# Side-chain swaps in a nanobody against a thioredoxin family protein

The target was a thioredoxin family protein from an unclassified Salinibacterium.

Target sequence: MTEQPTPRVRFELFTSAFCGSCHSARIVLGHAASVIPGAVVEEHDVAFDADYAEQHDITSTPTVIVRDAEGKQVFRAEGAPSMEQVLGAAALAIHD

Starting nanobody, numbered sequentially along the chain: QVQLVESGGGLVRTGGSLRLSCAASGSGLRVLYMKWYRQAPGLQREWIATIFRRLPPLYASSVEGRFTGSRENEETVYLYLNNLEPEDTAVYYCEVFDANSNRSYWGQGTQVTVSS

Co-folded model of the target and the binder:
Amino acid sequence: MTEQPTPRVRFELFTSAFCGSCHSARIVLGHAASVIPGAVVEEHDVAFDADYAEQHDITSTPTVIVRDAEGKQVFRAEGAPSMEQVLGAAALAIHD
Amino acid sequence: QVQLVESGGGLVRTGGSLRLSCAASGSGLRVLYMKWYRQAPGLQREWIATIFRRLPPLYASSVEGRFTGSRENEETVYLYLNNLEPEDTAVYYCEVFDANSNRSYWGQGTQVTVSS
């Protein structure tokens, strides 16, 4: 069990080996995490993390799920999301 | 289902100011962002600002420093247009992205006319 603090925003990126837009999604999420304090990106290869991907009904890659500090899904997108979608989802995840 | 209404446009002189507003309504609306665009006659629609709930707004370089976006609440935003120039003459449009439907919705626009 890790002892690291819980992130304020988690970007979960689901990828595969033959994924045309996964690089674009990686870039967008990486940038968003760099400008949002307490944000992290967790990448899950759907072949390697097959049970987790199935649990979340991942049917295409890339798929992005954005979660708040309690682990609740606040946004989900299939395909590479725009920067504004990612930032807007992070803004929803940040509680007051 | 989701409706947007822009307002606040009008005729102003060069150097003048206006406040535009955009109000979104609809059941189950969960706004990721609201954006402002404008379209001058014969030109393509131009993005000008993106307004988030708890992050600073983004601006196009053409308006940065003169226009200020703010959020009144989850469903209403303002765009303050300062130091207006004739080149700012356009129909100004609002877009809302709803996280629940995963779709954008647009208003019909509000006219801004800047005279010399």
């Amino acid at each position: 069990m890790t002892e690291q603090p819980t992130p304020r925003v988690r970007f979960e990126l689901f990828t595969s080996a033959f994924c045309g837009s996964c690089h674009s999604a990686r870039i967008v999420l990486g940038h968003a995490a760099s400008v949002i304090p307490g944000a992290v990106v967790e990448e899950h290869d759907v072949a390697f993390d097959a049970d987790y991907a199935e649990q979340h009904d991942i049917t295409s890659t890339p798929t992005v799920i954005v979660r708040d500090a309690e682990g609740k899904q606040v946004f989900r997108a299939e395909g590479a999301p725009s920067m504004e979608q990612v930032l807007g989802a992070a803004a929803l995840a940040i509680h007051d | 289902q989701v409706q947007l209404v822009e307002s606040g446009g009008g005729l102003v002189r060069t150097g003048g100011s206006l406040r535009l507003s955009c109000a979104a309504s609809g059941s189950g609306l969960r706004v990721l962002y609201m954006k402002w665009y404008r379209q001058a006659p014969g030109l393509q629609r131009e993005w000008i600002a993106t307004i988030f709930r708890r992050l600073p707004p983004l601006y196009a370089s053409s308006v940065e420093g003169r226009f200020t976006g703010s959020r009144e609440n989850e469903e209403t935003v303002y765009l303050y247009l300062n130091n207006l120039e004739p080149e700012d003459t356009a129909v100004y449009y609002c877009e809302v992205f709803d996280a629940n439907s995963n779709r954008s919705y647009w208003g019909q626009g509000t006219q801004v006319t800047v005279s010399s």

All structures and binding effects described here were predicted by computation, and none was measured experimentally.

## 1. Thr50Asn

Thr50, in the binder's CDR2, lay against Glu84 on a target helix. Replacing it with asparagine gave a predicted loss, so the starting design remained the baseline. Asn50 only grazed Glu84, and the binder's Lys35 and Phe52 also lost contact with that residue, suggesting a looser fit around the glutamate.

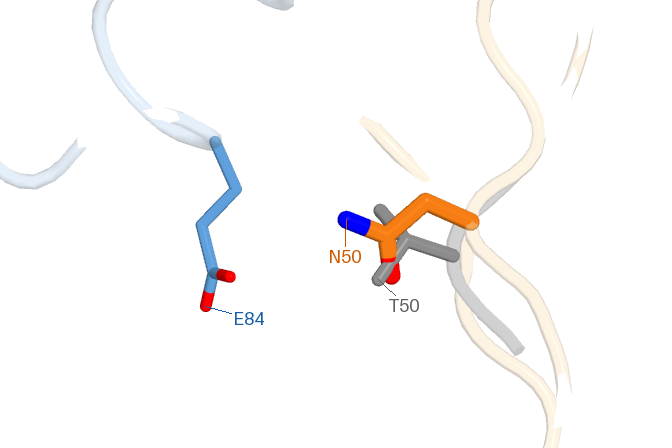
Thr50Asn beside target Glu84, with the old side chain in gray, the new one in orange and the target in blue. The close-ups each come from a single predicted structure, whose polar contacts are dashed; the discussion ignores those that don't recur across predictions.

## 2. Tyr33Pro and Phe97Tyr

The binder's Tyr33 (CDR1) covered target Glu84 and Gln85, while its Phe97 (CDR3) rested against Gln85. The double mutant showed a large predicted loss and could not be placed reliably on the target. Proline removes the aromatic ring and restricts the backbone, making it a plausible cause, although the two swaps were not separated.

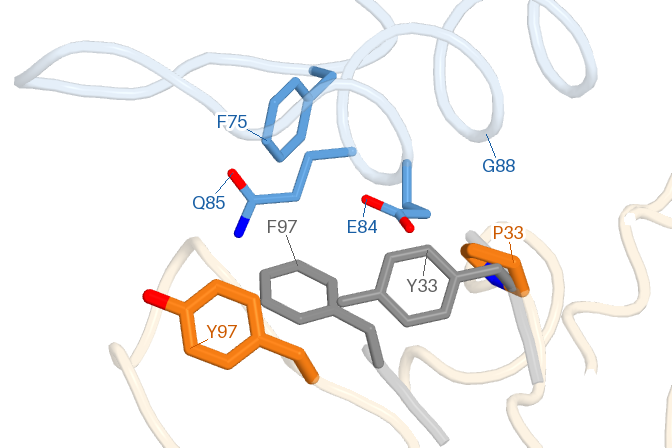
Tyr33Pro and Phe97Tyr overlaid on the baseline pose, with target Phe75, Glu84, Gln85 and Gly88.

## 3. Lys35Arg and Phe97Gln

Lys35 in the binder's CDR1 touched target Glu84, and Phe97 presented a nonpolar ring to target Gln85. Together the swaps produced a large predicted gain, and this mutant became the baseline.

Arg35 formed a salt bridge with Glu84, and Gln97 hydrogen-bonded to Gln85. The binder's Thr50 also gained a hydrogen bond to Glu84, while its Leu32 lost contact with target Leu92. Giving these neighboring polar residues of the helix complementary partners probably accounted for the gain.

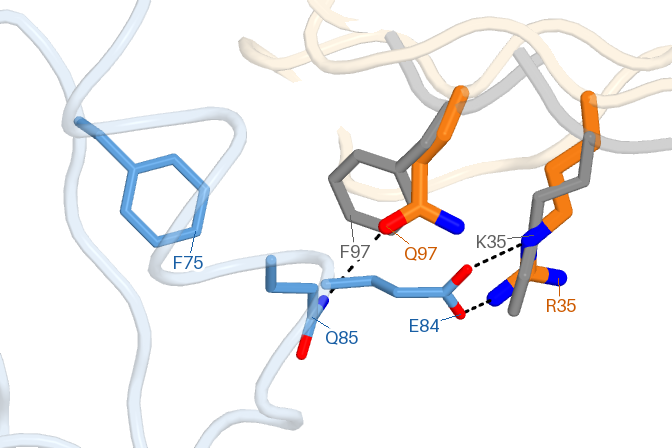
Lys35Arg and Phe97Gln with target Phe75, Glu84 and Gln85.

## 4. Leu32Ile and Thr50Tyr

The binder's Leu32 (CDR1) sat between target Phe75, on a strand, and helix residues Gln85, Gly88 and Ala89. Its Thr50 hydrogen-bonded to target Glu84. A large predicted loss followed the two swaps.

Ile32 no longer reached Ala89, and Tyr50 touched Glu84 without the hydrogen bond. The Arg35 salt bridge and the contact between Phe52 and Glu84 also disappeared. The bulky tyrosine may have crowded the glutamate's other partners, though isoleucine's different branching could have contributed.

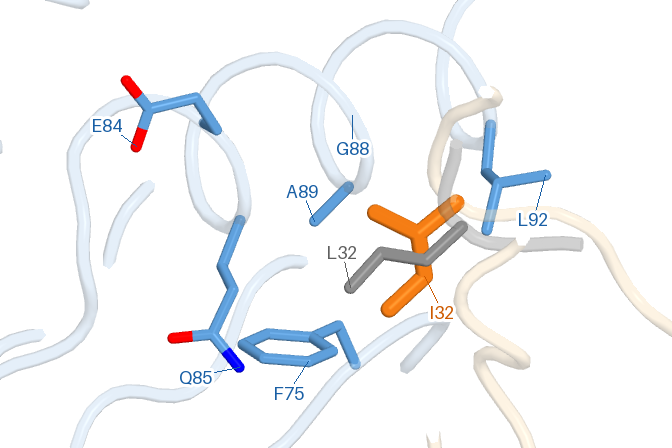
Leu32Ile with target Phe75, Glu84, Gln85, Gly88, Ala89 and Leu92.

## 5. Arg54Leu and Ala99Trp

The binder's Arg54 (CDR2) ran along the target's C-terminal Ile94, His95 and Asp96, hydrogen-bonding to the Ile94 backbone and forming a salt bridge with Asp96. Ala99 (CDR3) brushed target Phe75 and Leu92. This pair also brought a large predicted loss.

Leu54 retained only Ile94, while Trp99 pressed against Phe75 and Gln85. The binder's Leu32 shifted from target Gln85 and Ala89 toward Leu92, and its Leu58 gained contact with target Leu87. Tryptophan may have displaced Leu32, but that effect could not be separated from removal of the arginine.

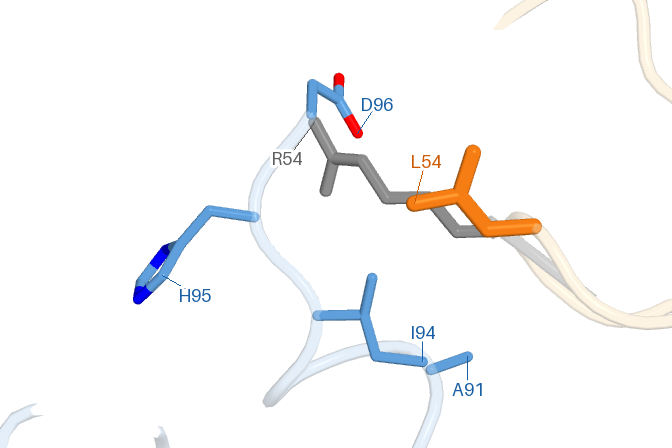
Arg54Leu with target Ala91, Ile94, His95 and Asp96.

## 6. Arg35Lys

The binder's Arg35, salt-bridged to target Glu84, was returned to lysine while Gln97 stayed in place. Predicted binding was essentially unchanged, and the baseline kept arginine. Lys35 formed the salt bridge too, so either positive residue appeared suitable. This pointed to Phe97Gln as the main source of the gain in mutant 3.

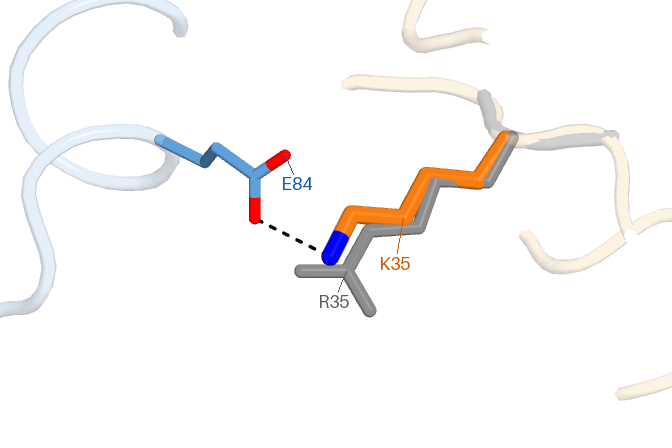
Arg35Lys beside target Glu84.

## 7. Tyr33Phe

This swap removed the hydroxyl from the binder's Tyr33, which lay across target Glu84 and Gln85. The result was a predicted gain, and Phe33 was carried forward. The ring kept the same partners, and Arg35 settled more closely against Glu84. The hydroxyl appeared unnecessary, and removing it may have eased the fit of the neighboring arginine.

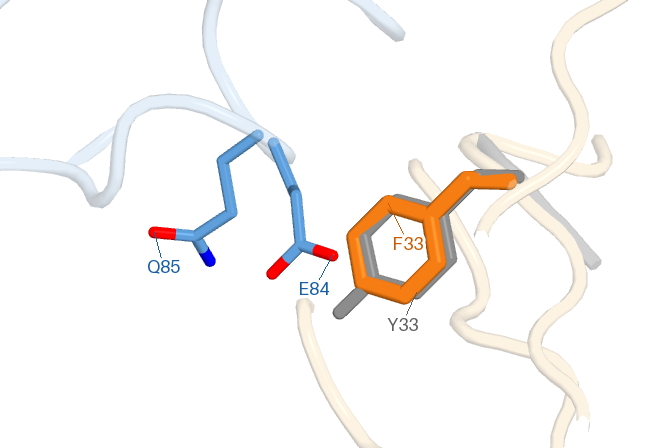
Tyr33Phe with target Glu84 and Gln85.

## 8. Arg54Thr and Leu55Ile

In the updated baseline, the binder's Arg54 touched only target Ile94, and Leu55 (CDR2) rested on target Leu87 and Ala91. The swaps made no appreciable difference to predicted binding and were not retained. Thr54 kept the Ile94 contact and hydrogen-bonded to the Ala91 backbone, while Ile55 preserved leucine's contacts. A positive charge at position 54 therefore seemed dispensable.

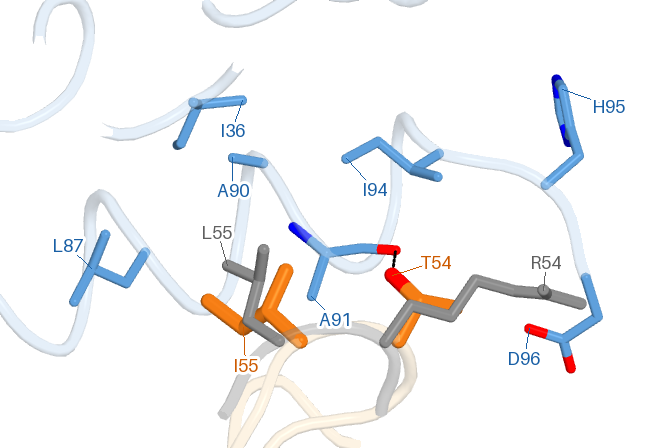
Arg54Thr and Leu55Ile with target Ile36, Leu87, Ala90, Ala91, Ile94, His95 and Asp96.

## 9. Phe52Leu and Arg53Lys

In the binder's CDR2, Phe52 spanned target Glu84, Leu87 and Gly88, whereas Arg53 skimmed target Ala91 and Leu92. The mutant registered a predicted loss. Leu52 reached only Leu87, and although Lys53 settled against Ala91, the binder's Leu55 lost that contact. Reduced coverage of the helix was a possible explanation.

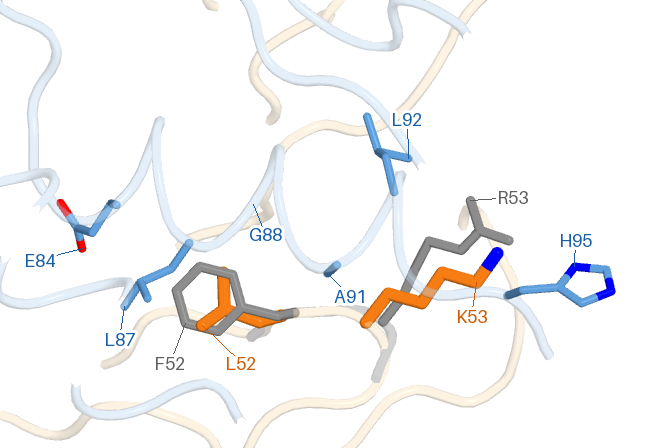
Phe52Leu and Arg53Lys with target Glu84, Leu87, Gly88, Ala91, Leu92 and His95.

## 10. Phe52Leu

Here the binder's Phe52, lying over target Glu84, Leu87 and Gly88, was replaced on its own. That was enough to cause a predicted loss.

Leu52 again touched only Leu87. Arg35 fitted less closely against Glu84, Leu55 lost target Ala91, and the binder's Arg54 approached the like-charged target Arg8. Glycine leaves an exposed patch on a helix, and a broad ring probably covered Gly88 better than leucine could.

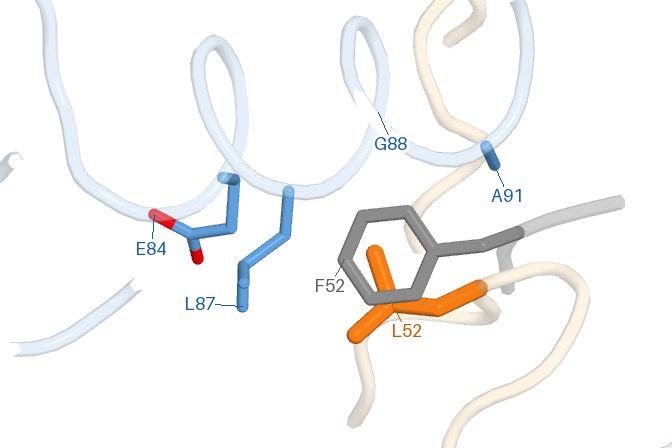
Phe52Leu with target Glu84, Leu87, Gly88 and Ala91.

## 11. Thr50Asp and Leu58Ile

The binder's Thr50 hydrogen-bonded to target Glu84, and Leu58 (CDR2) lay at the fringe of target Glu84 and Leu87. Predicted binding held level, leaving the baseline in place. Asp50 put a negative charge near Glu84, and Ile58 made no consistent contact. The contacts did not explain this tolerance, although nearby Arg35 may have offset the repulsion.

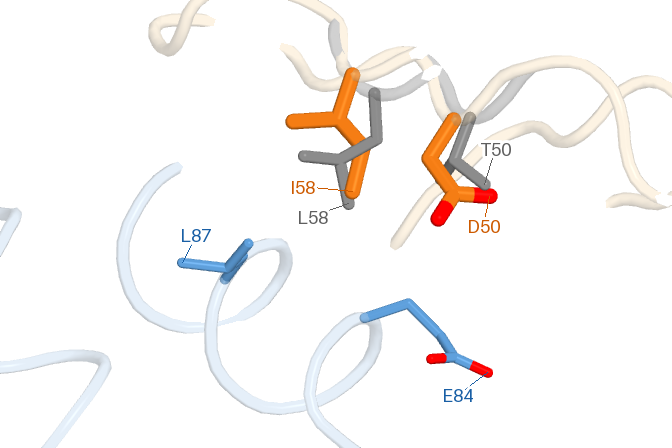
Thr50Asp and Leu58Ile with target Glu84 and Leu87.

## 12. Phe33Ala and Arg54Trp

The binder's Phe33 covered target Glu84 and Gln85, and its Arg54 touched target Ile94. Changing both led to a large predicted loss, with no dependable binding arrangement. As in mutant 2, the ring at position 33 had been removed, which suggested that it mattered. Poor accommodation of Trp54 remained an alternative explanation.

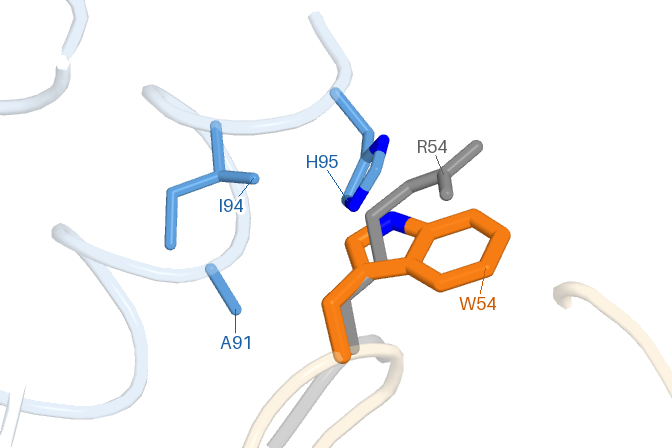
Arg54Trp with target Ala91, Ile94 and His95.

## 13. Phe52Met and Arg54Lys

Flexible methionine replaced the binder's Phe52 over target Glu84, Leu87 and Gly88, and lysine replaced Arg54 beside target Ile94. The predicted loss was large.

Met52 kept Leu87 and Gly88 but missed Glu84. Lys54 retained Ile94 and added a salt bridge to target Asp96. As with Phe52Leu, Arg35 loosened against Glu84 and Leu55 lost target Ala91. The recurring pattern suggested that the ring supported its neighbors, though Lys54 may have shared in the loss.

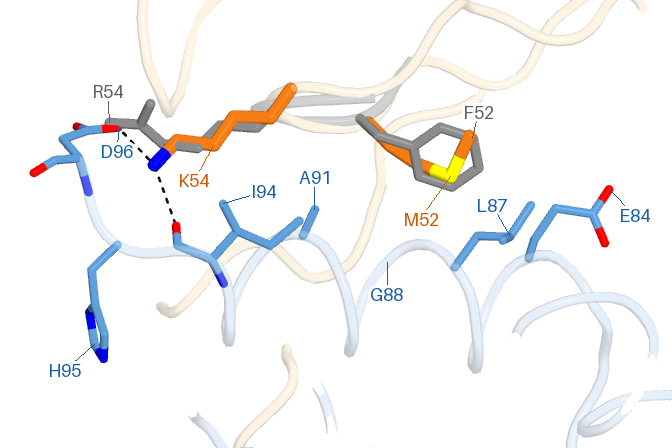
Phe52Met and Arg54Lys with target Glu84, Leu87, Gly88, Ala91, Ile94, His95 and Asp96.

## 14. Arg35Asp

This swap reversed the charge of the binder residue salt-bridged to target Glu84. It caused a large predicted loss, and the position of the binder became uncertain. Aspartate could not form the bridge and would be expected to repel the glutamate.

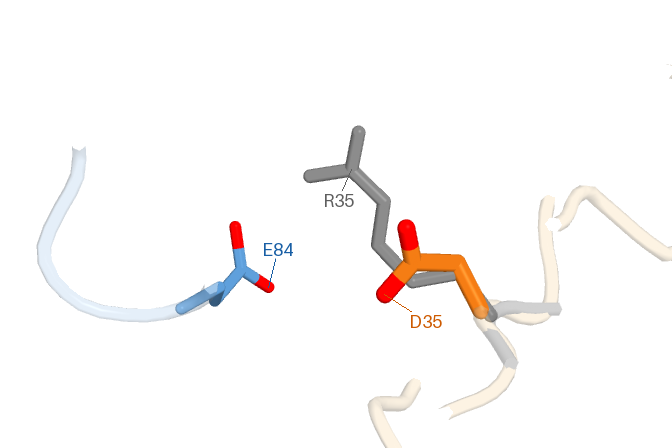
Arg35Asp overlaid on the baseline pose, beside target Glu84.

## 15. Leu55Ala and Ala99Ser

The binder's Leu55 covered target Leu87 and Ala91, while Ala99 made glancing contact with target Phe75 and Leu92. The combination incurred a large predicted loss.

Ala55 had no stable contact, and Ser99 only brushed target Val74 and Leu92. Elsewhere, Arg35 loosened against Glu84, the binder's Asn102 lost Phe75, and its Arg30 approached the like-charged target Lys72. Uncovering the hydrophobic patch beneath position 55 was a plausible cause, but serine's part was unresolved.

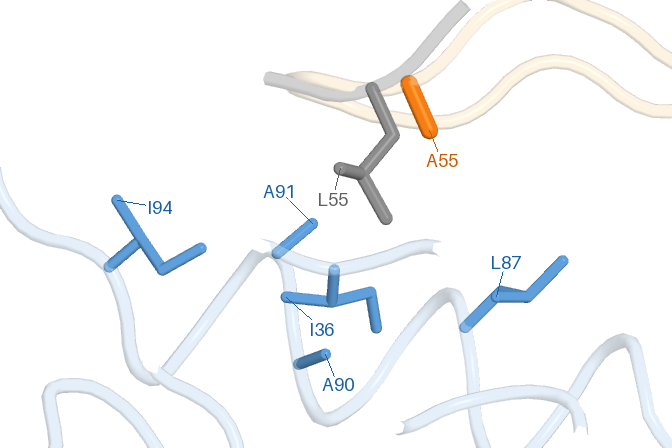
Leu55Ala with target Ile36, Leu87, Ala90, Ala91 and Ile94.

## 16. Leu55Phe

The binder's Leu55, on target Leu87 and Ala91, was enlarged to phenylalanine. The swap was neutral in the prediction and was not kept. Phe55 additionally reached target Ile36 and Ala90, and Arg54 gained Ala91, but Arg35 sat less closely against Glu84. The patch apparently accepted several sizeable hydrophobic residues without rewarding extra bulk.

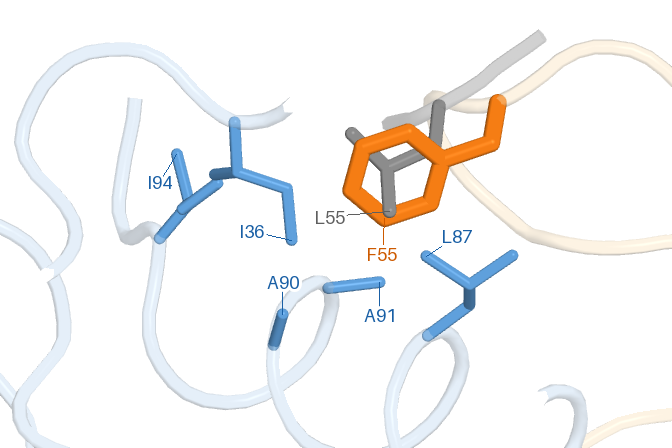
Leu55Phe with target Ile36, Leu87, Ala90, Ala91 and Ile94.

## 17. Ser101Thr and Asn102Gln

In the binder's CDR3, Ser101 had no regular contact with the target. Asn102 lay against target Phe75 and hydrogen-bonded to the backbone of Arg76 on the same strand. The swaps yielded a predicted gain, and both entered the baseline.

Thr101 still had no steady partner, and Gln102 kept asparagine's interactions. Arg35 loosened against Glu84 but retained its salt bridge. These contacts did not account for the gain, and neither swap could be credited alone.

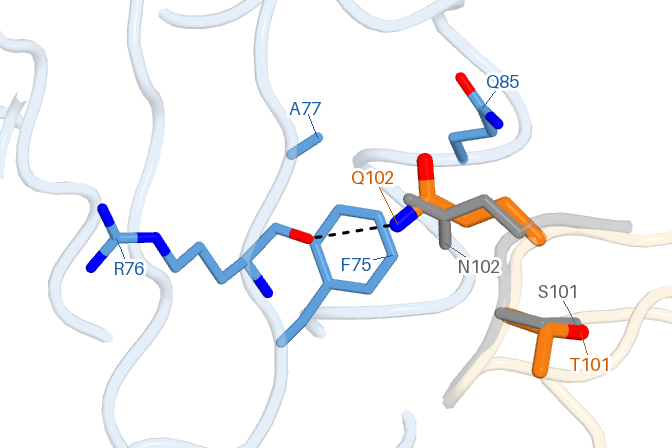
Ser101Thr and Asn102Gln with target Phe75, Arg76, Ala77 and Gln85.

## 18. Val31Ser and Leu58Met

Both binder positions were peripheral, with Val31 (CDR1) grazing target Leu92 and Leu58 grazing target Glu84 and Leu87. A predicted loss resulted. Ser31 remained marginal, while Met58 moved against Glu84. The added contact brought no net benefit, and the cause of the loss was unclear.

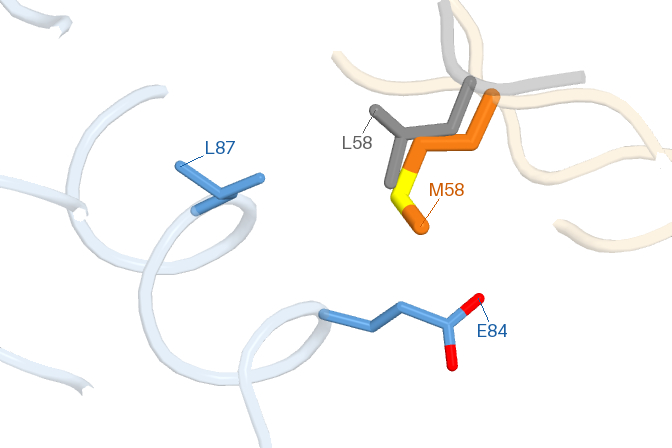
Leu58Met with target Glu84 and Leu87.

## 19. Arg35Ile

An uncharged, branched side chain replaced the binder's Arg35, the salt-bridge partner of target Glu84. The mutant suffered a large predicted loss and had no well-defined placement on the target. Since lysine had been tolerated but aspartate and isoleucine had not, this position appeared to need a long, positively charged side chain.

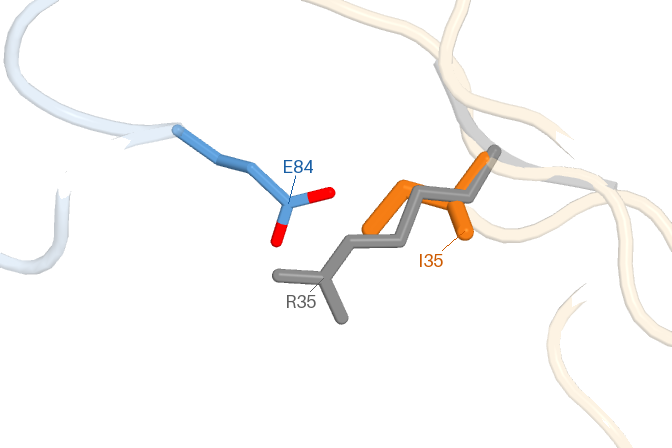
Arg35Ile overlaid on the baseline pose, beside target Glu84.

## Final design and target preferences

Mutant 17 was the best design, carrying Tyr33Phe, Lys35Arg, Phe97Gln, Ser101Thr and Asn102Gln. It showed a large predicted gain over the start and a confidently modelled interface.

Final sequence: QVQLVESGGGLVRTGGSLRLSCAASGSGLRVLFMRWYRQAPGLQREWIATIFRRLPPLYASSVEGRFTGSRENEETVYLYLNNLEPEDTAVYYCEVQDANTQRSYWGQGTQVTVSS

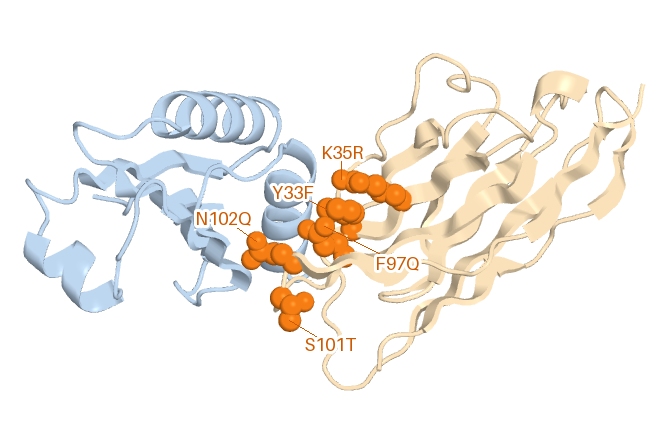
The final complex, with the target in pale blue, the binder in pale orange and side chains differing from the start as orange spheres.

The predictions favored a binder that paired the polar residues of the target helix and covered its adjoining nonpolar surface. Target Glu84 called for arginine or lysine at binder position 35, and target Gln85 for a hydrogen-bonding partner such as Gln97. Phenylalanine was preferred at position 33, over Glu84 and Gln85, and at position 52, over Glu84, Leu87 and Gly88. Position 55 suited a sizeable hydrophobic residue against Leu87 and Ala91.

The best design also kept Leu32 between the helix and target Phe75, and Thr50 hydrogen-bonded to Glu84. Its Arg30 and Gln102 hydrogen-bonded to the target backbone at Val74 and Arg76, respectively. Binder position 54 did not appear to need a salt bridge to target Asp96.

The clearest changes to avoid were removing the positive charge at 35 and replacing the ring at 52. Asparagine at 50 was also unfavorable in the starting design. Evidence from paired swaps argued, less firmly, against losing the ring at 33, trimming 55 to alanine, or placing bulky aromatics at 50 or 99.